The binder covers a patch of the Actinomycetes UPF0102 protein SAMN04488242_1074 where a helix displays leucines beside several arginines, with loops and short strands along its edges. The binder is a nanobody, numbered sequentially along its chain, as is the target. All structures and binding outcomes here are computed, and none has been tested experimentally.

Target sequence: MVRLGKVSRALGNHGERCAARYLETLGLEIVERNWRCPRGELDIVAFDPAEDTLVFVEVKTRSGPGFGSPLEAITYAKARRLYQLALLWLGSSGRRARHIRVDGVGVLFGGGAPQISHIRGIAS

Starting nanobody: QVQLQESGGGLVQAGGSLRLSCAASGFTFGDISNGWYRQAPGKEREFVAWITDEDETVYADSVKGRFTISRDNAKNTVYLQMNSLKPEDTAVYYCARLVVIYWRLFEYWGQGTQVTVSS

Co-folded model of the target and the binder:
């Protein structure tokens, strides 16, 4: 029978690990992964010590090029929701920085090495 | 320029209820969230409850089901309804507000209000 759900979850988990490693190459520290609350989740929370900035990262993983860029689906409403989830995380975690930012990271698996796309500061 | 003032604390018997209020004054723009922390004598300040301006909430495990955070935007006030109070809830309760204006984070704190729960 169909095992699509297991493959999709494994692909998503792998995409998130790829995103986390990419962010580390930029000098960011991974602070939190897969934080959940009743109204949603944060995929990755990272800290940029050079800019004293907490970066809340939405990861989108796709396979194959048929559905466009992984990041094209991030709307203004989704970006606004991510900022609200970031505020909840900040409130409950006690972690602080001078700035916060919400980013998108797209991971495209197409047969070779994954292709990473990164939008810093999601715009509406 | 935001100022926070807590009220509603006091002495209450175990099993009782109190409602704390946190009134904010001053002009505020940007994305806003509010919440409560508490500090018992000799202990670290700990998280209690948090709410955003879209009414998303999160609670510390120790208070889930007993405490409810809410807000009234017209009064610029956040509430903490505390039910089924236990002596372990005795602490100074602090209101906090986080504001994000263009990526920048601003943090404001009240002076605290005492809650004492007698057994």

Initially, the nanobody's CDR1 and CDR2 loops face the target helix from Arg80 to Gly91, framework residues Tyr37 and Phe47 meet its end, and CDR3 runs along target Arg96 to Ile100. Each step modifies the working design, the best variant so far.

Is the variant with Asp31 to Tyr and Ser33 to Lys worse at binding than the starting design?

Result: Yes, it is predicted to be far worse, and both changes are dropped. In CDR1, Asp31 forms a salt bridge with target Arg80, and Ser33 rests against target Leu87. The variant cannot be placed reliably, so crowding by the larger side chains is only a possible explanation.

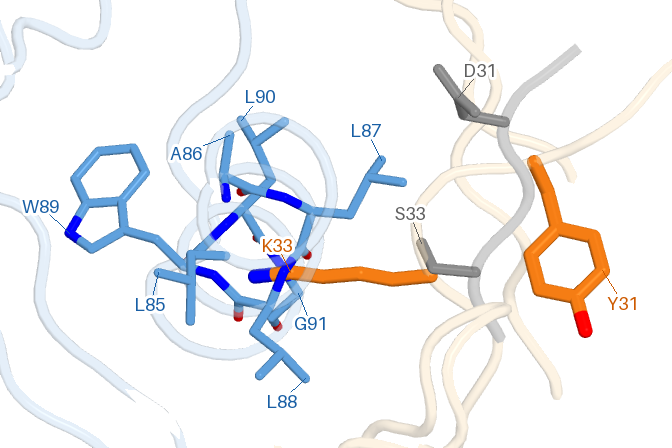
Ser33 to Lys and Asp31 to Tyr are overlaid on the earlier pose, with old side chains gray, new ones orange and target Leu85 to Gly91 blue. These views use one predicted model apiece and draw its polar contacts as dashes; the text counts only contacts that most of the models share.

Does the nanobody bind better with Asp53 to Lys?

Result: Yes, predicted binding improves, and Lys53 enters the working design. This CDR2 position gives up a salt bridge with target Arg80 and a hydrogen bond to target Gln84, while lysine finds no lasting partner. The contacts do not explain the gain.

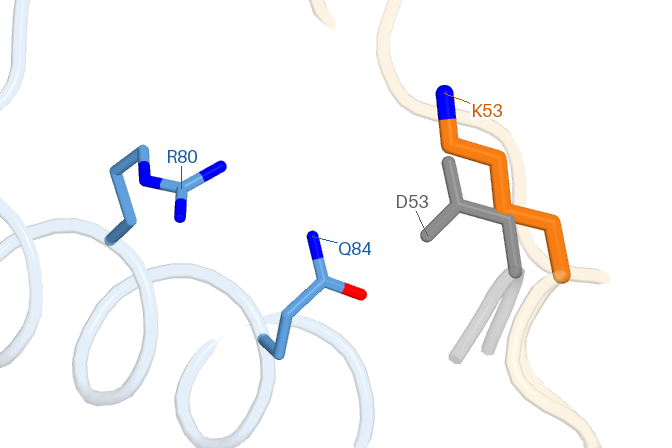
Asp53 to Lys is shown beside target Arg80 and Gln84.

Would passing over Trp50 to Tyr with Thr52 to Gln mean missing a better binder?

Result: No, modeled binding declines sharply, so the pair is left out. In CDR2, Trp50 hydrogen-bonds to the backbone of target Leu87 and covers target Leu88 and Gly91, while Thr52 also touches Leu88. The pair may disturb this fit, but the variant has no dependable pose to inspect.

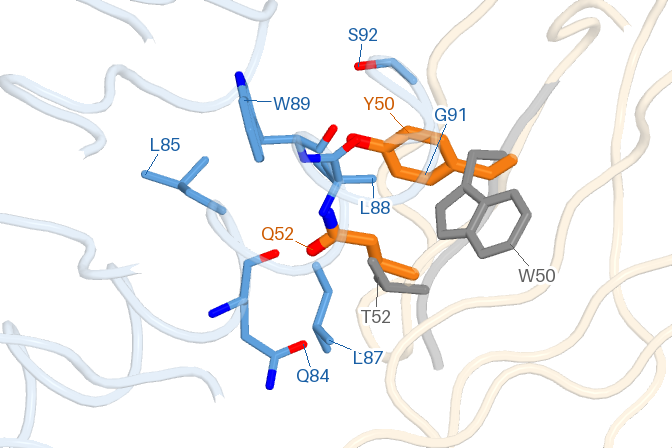
Trp50 to Tyr and Thr52 to Gln are overlaid on the earlier pose near target Gln84, Leu87, Leu88 and Gly91.

Could you check whether Glu56 to Met with Val58 to Ile makes a better binder than the working design?

Result: Yes, it is the better binder in the prediction, and both CDR2 changes are kept. Glu56 has a salt bridge with target Arg81; methionine gives this up, stays against target Arg39 and adds target Gln84, Leu85 and Leu88. Ile58 reaches beyond target Leu88 to Trp35, Cys37 and Ser92. Broader nonpolar packing plausibly outweighs the lost charge pair.

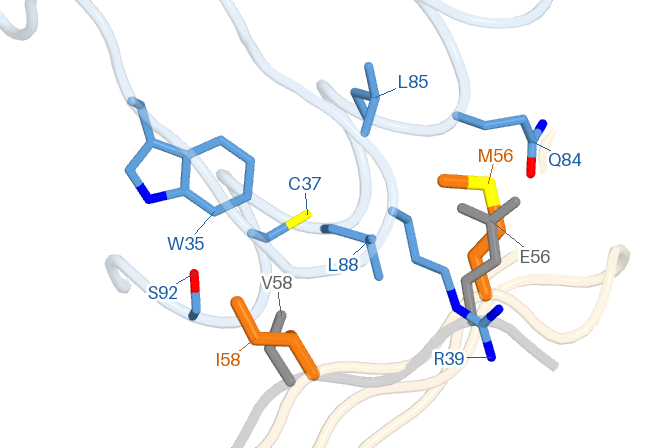
Glu56 to Met and Val58 to Ile are shown with target Trp35, Cys37, Arg39, Gln84, Leu85, Leu88 and Ser92.

Is binding worse with Gly30 to Ser and Glu107 to Asp?

Result: No, the predictions are comparable, and the working design stands. Neither residue at CDR1 position 30 holds a target contact. In CDR3, the shorter Asp107 preserves the packing and salt bridge with target Arg96, suggesting that either acid serves.

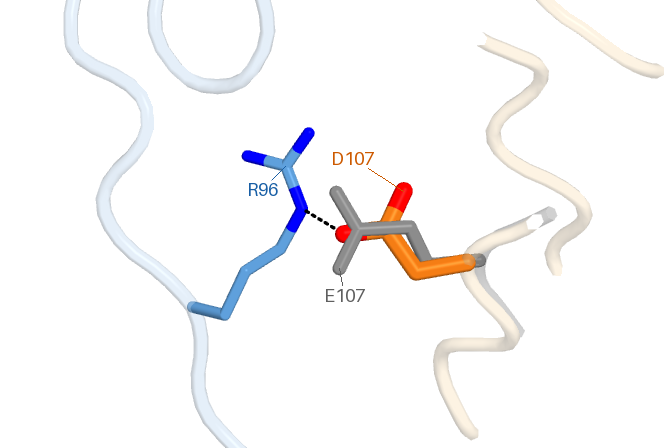
Glu107 to Asp is shown beside target Arg96.

Does Asp31 to Pro improve binding?

Result: No, computed binding is about the same, and Asp31 stays. In the working design it lies against target Tyr83, whereas proline has no consistent contact. That interaction appears dispensable.

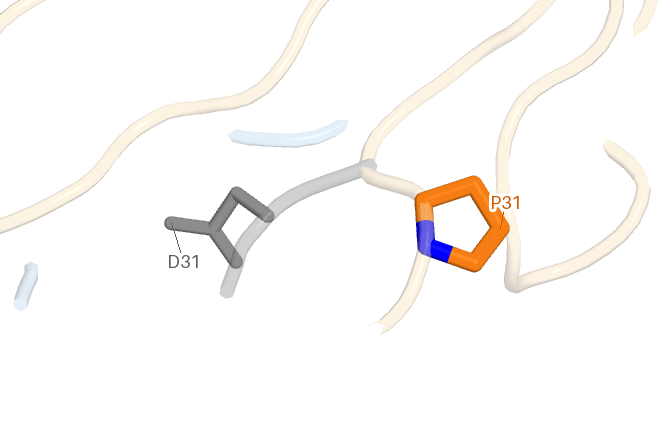
Asp31 to Pro is shown with the old binder overlaid on the new pose and no target residue close enough to draw.

Would skipping Ser33 to Asp with Arg104 to Lys sacrifice a better binder?

Result: No, predicted binding is much weaker, and neither is kept. Position 33 trades target Leu87 for a salt bridge with target Arg80. CDR3 position 104 leaves target His99 and only grazes target Gly121 and Ile122. The nanobody sits differently, so the new salt bridge is no simple addition to the old interface.

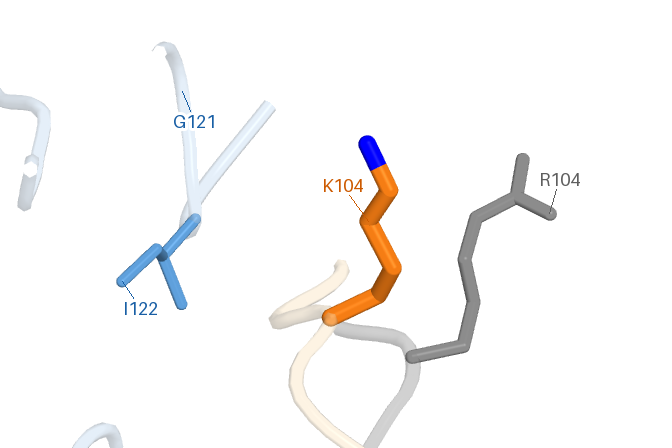
Arg104 to Lys is shown near target Gly121 and Ile122, with the old binder overlaid on the new pose.

Is the version with Ile58 to Val and Leu98 to Ile a better binder?

Result: No, it is modeled as on par, and the working design is unchanged. Val58 retains only target Leu88, while Ile98 in CDR3 keeps leucine's contacts with target Leu90 and Arg96. The extra reach of Ile58 seems unnecessary in this combination.

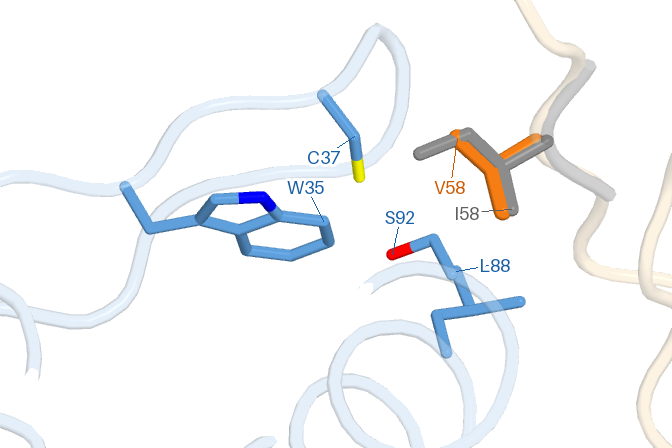
Ile58 to Val is shown with target Trp35, Cys37, Leu88 and Ser92.

Does the variant with Ser33 to Arg and Thr52 to Val bind worse than the working design?

Result: Yes, far worse by prediction, so it is discarded. Position 33 loses target Leu87, and position 52 loses target Leu88 and a hydrogen bond to target Gln84, which valine's side chain cannot make. The pose shifts and other contacts fall away. Lys, Asp and Arg at 33 all accompany steep declines, suggesting that a small neutral residue suits the spot, though each comes with a second change.

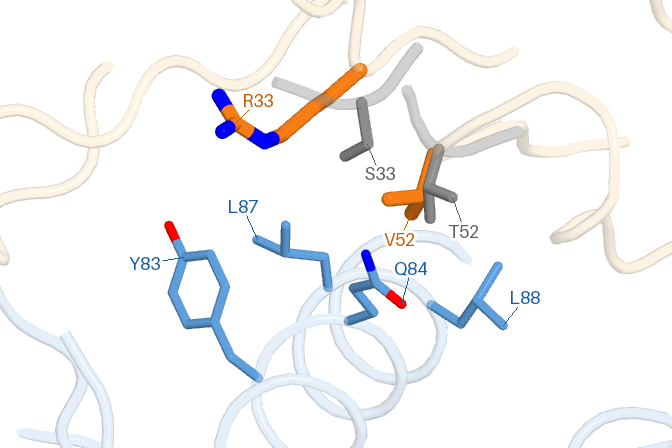
Thr52 to Val and Ser33 to Arg are shown with target Tyr83, Gln84, Leu87 and Leu88.

Does the nanobody bind better with Asp55 to Gly and Ile58 to Val?

Result: No, expected binding is about the same, and neither is adopted. Asp55 in CDR2 only brushes target Arg39, so glycine has little to lose. Val58 again keeps just target Leu88, with no evident cost to the pair.

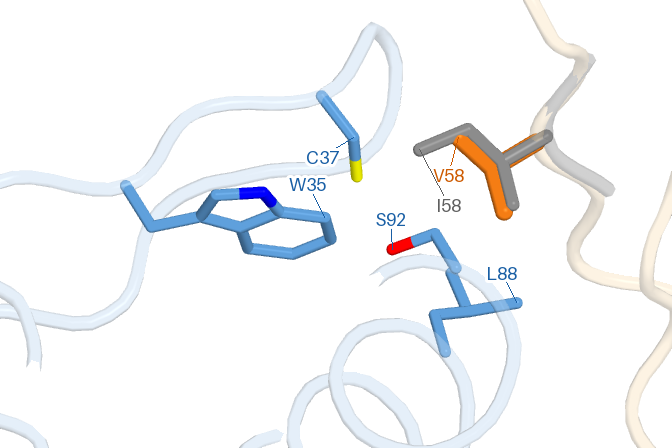
Ile58 to Val is drawn among target Trp35, Cys37, Leu88 and Ser92.

Would leaving out Val100 to Ile with Trp103 to Leu mean missing a better binder?

Result: No, it is predicted to bind similarly and is set aside. In CDR3, Ile100 adds target Leu87 to existing contacts with target Tyr83 and Ile100. Leu103 packs less widely than tryptophan but keeps the backbone hydrogen bond to target Ile100. Such a bond needs no particular side chain, which may explain the tolerance.

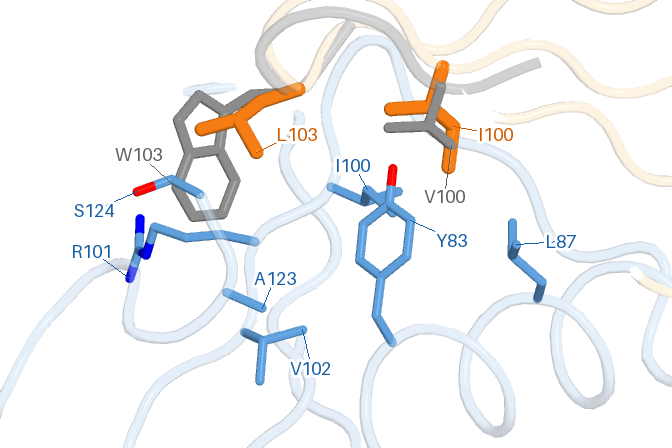
Trp103 to Leu and Val100 to Ile are shown with target residues including Tyr83, Leu87, Ile100, Arg101 and Ser124.

Could you check whether Lys53 to Asp with Tyr102 to Arg improves on the working design?

Result: Yes, it is predicted to bind better, and both changes carry forward. Lys53 scarcely reaches target Gln84, whereas the restored Asp53 hydrogen-bonds to it. CDR3 position 102 has no stable contact before or after. Elsewhere, Tyr37 regains a hydrogen bond to target Arg96, and Thr52 meets target Leu87. Neither change can take sole credit, especially as lysine ranks above aspartate in the starting background.

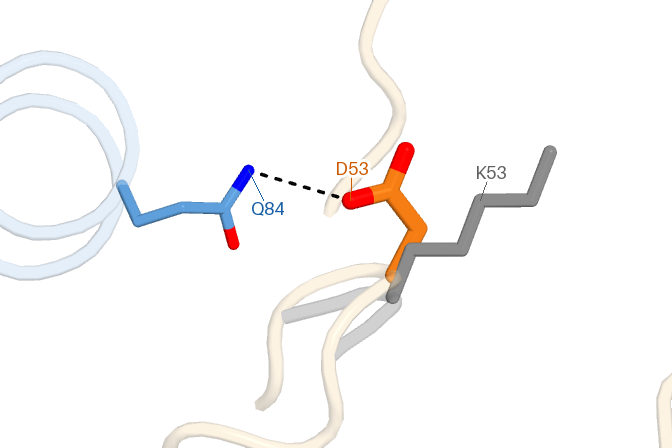
Lys53 to Asp is shown beside target Gln84.

Is the Thr57 to Asp variant worse at binding?

Result: No, it is comparable in the model, and Thr57 remains. This CDR2 threonine skims target Arg39 and Leu88, while aspartate forms a salt bridge with that arginine. The cost of stripping water from the charges may cancel the benefit.

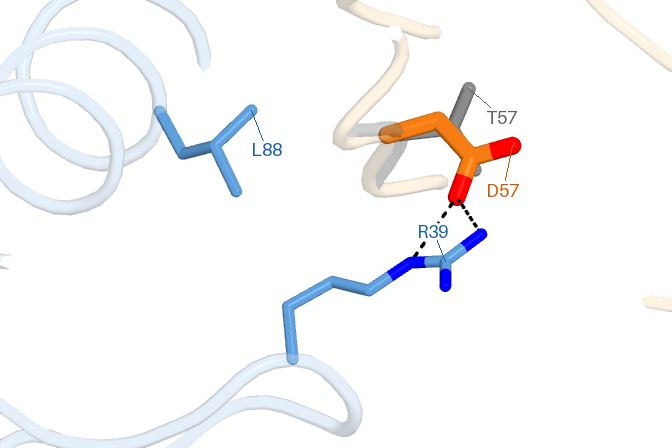
Thr57 to Asp is shown with target Arg39 and Leu88.

Does binding improve with Glu54 to Arg and Val100 to Tyr?

Result: No, computed binding is far worse, and both are rejected. In CDR2, Arg54 replaces a salt bridge to target Arg80 with two neighboring positive charges. Tyr100 keeps target Ile100 but loses target Tyr83, and the nanobody's Ser33 and Thr52 come away from target Leu87. Repulsion and bulk could both contribute.

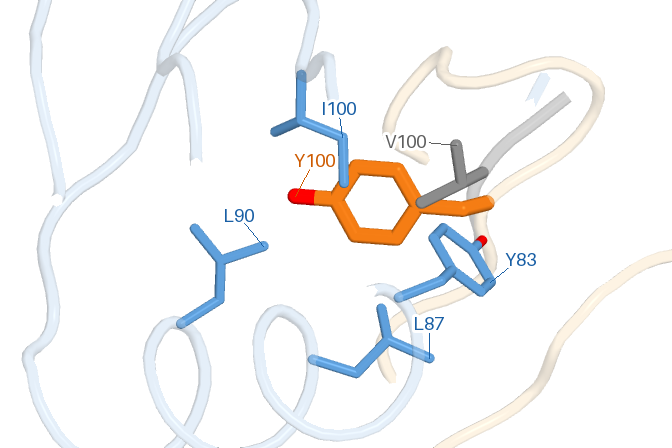
Val100 to Tyr is shown with target Tyr83, Leu87, Leu90 and Ile100.

Would dropping Trp50 to Asn mean losing a better binder?

Result: No, predicted binding is about equal, so Trp50 stays. Asparagine loses target Gly91 but still touches target Leu88 and hydrogen-bonds to the backbone of target Leu87. That bond may matter more than a large ring.

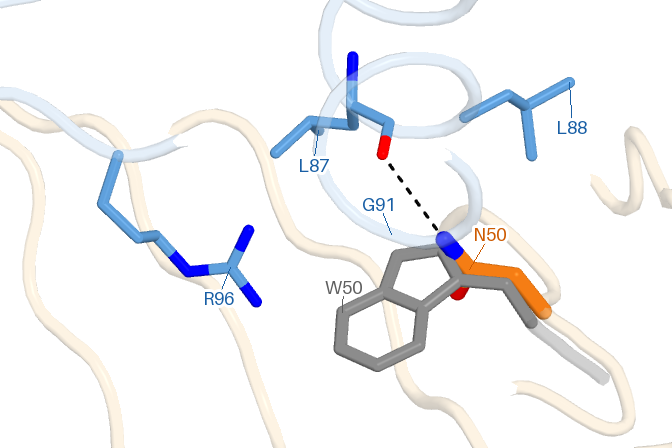
Trp50 to Asn is shown with target Leu87, Leu88, Gly91 and Arg96.

Is the version with Leu98 to Ile alone a better binder?

Result: No, the two are predicted to be on par, and Leu98 is retained. Isoleucine loses target Leu90 but keeps target Arg96, which the nanobody's Leu105 now also touches, perhaps in compensation.

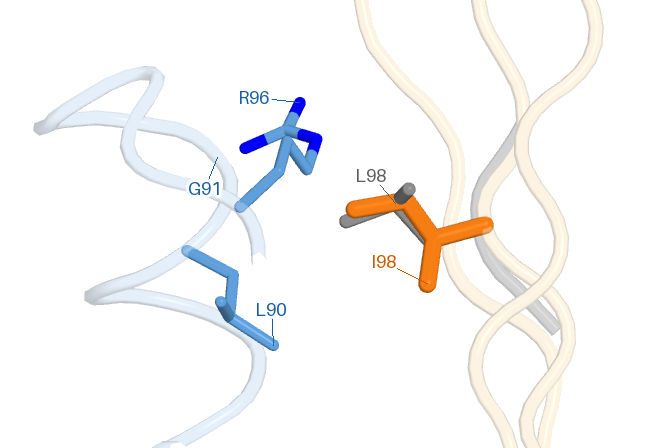
Leu98 to Ile is shown with target Leu90, Gly91 and Arg96.

Is binding worse with Asp55 to Glu?

Result: No, modeled binding is comparable, and Asp55 stays. Both acids make only glancing contact with target Arg39, so the extra length appears to add nothing.

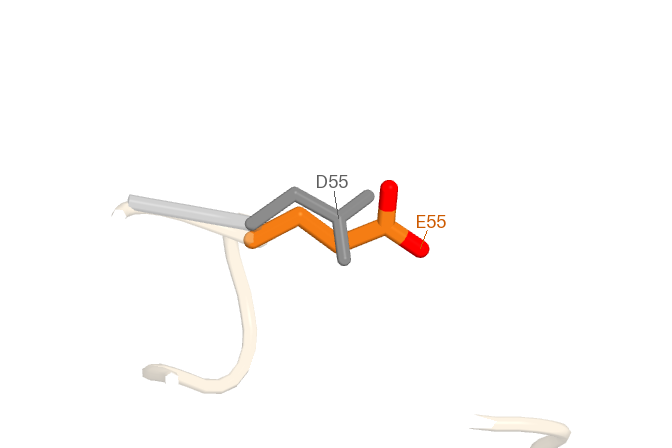
Asp55 to Glu is shown with no target residue near enough to draw.

The best design overall carries Glu56 to Met, Val58 to Ile and Tyr102 to Arg, with Asp53 as at the start. It is predicted to bind far better than the starting nanobody, through a confidently modeled interface.

Final nanobody: QVQLQESGGGLVQAGGSLRLSCAASGFTFGDISNGWYRQAPGKEREFVAWITDEDMTIYADSVKGRFTISRDNAKNTVYLQMNSLKPEDTAVYYCARLVVIRWRLFEYWGQGTQVTVSS

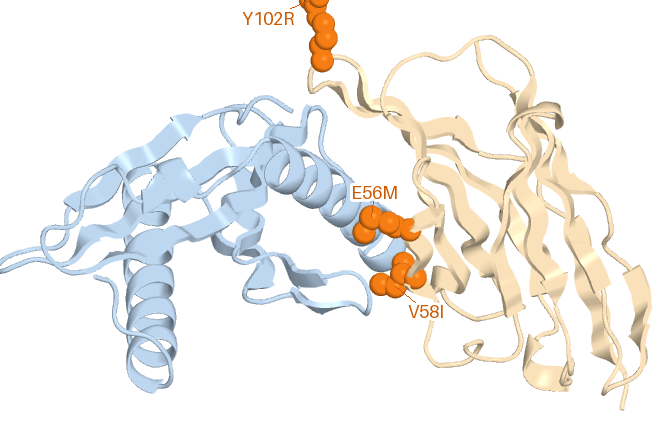
The final complex shows the target in pale blue and the binder in pale orange, with side chains that differ from the start as orange spheres.

For this target, the predictions favor nonpolar packing around its Leu85 and Leu88, supplied by Met56 with Ile or Val at 58. They favor polar partners along the same helix: a hydrogen-bond donor such as Trp or Asn at 50 for the backbone of target Leu87, Thr52 for target Gln84, and Glu54 for target Arg80. The preference at 53 is less settled, with Asp favored when accompanied by Arg102.

Framework Tyr37 and Phe47 cover the helix end, though neither is varied. In CDR3, the favored designs have aliphatic residues at 98 and 100, backbone hydrogen bonds from 103 and 105 to target Ile100 and Arg98, and an acid at 107 for target Arg96.

The predictions disfavor charged residues at 33, replacement of Thr52, and Arg54 combined with Tyr100, although all these warnings come from paired changes. They give no reward for an extra salt bridge from position 57 to target Arg39.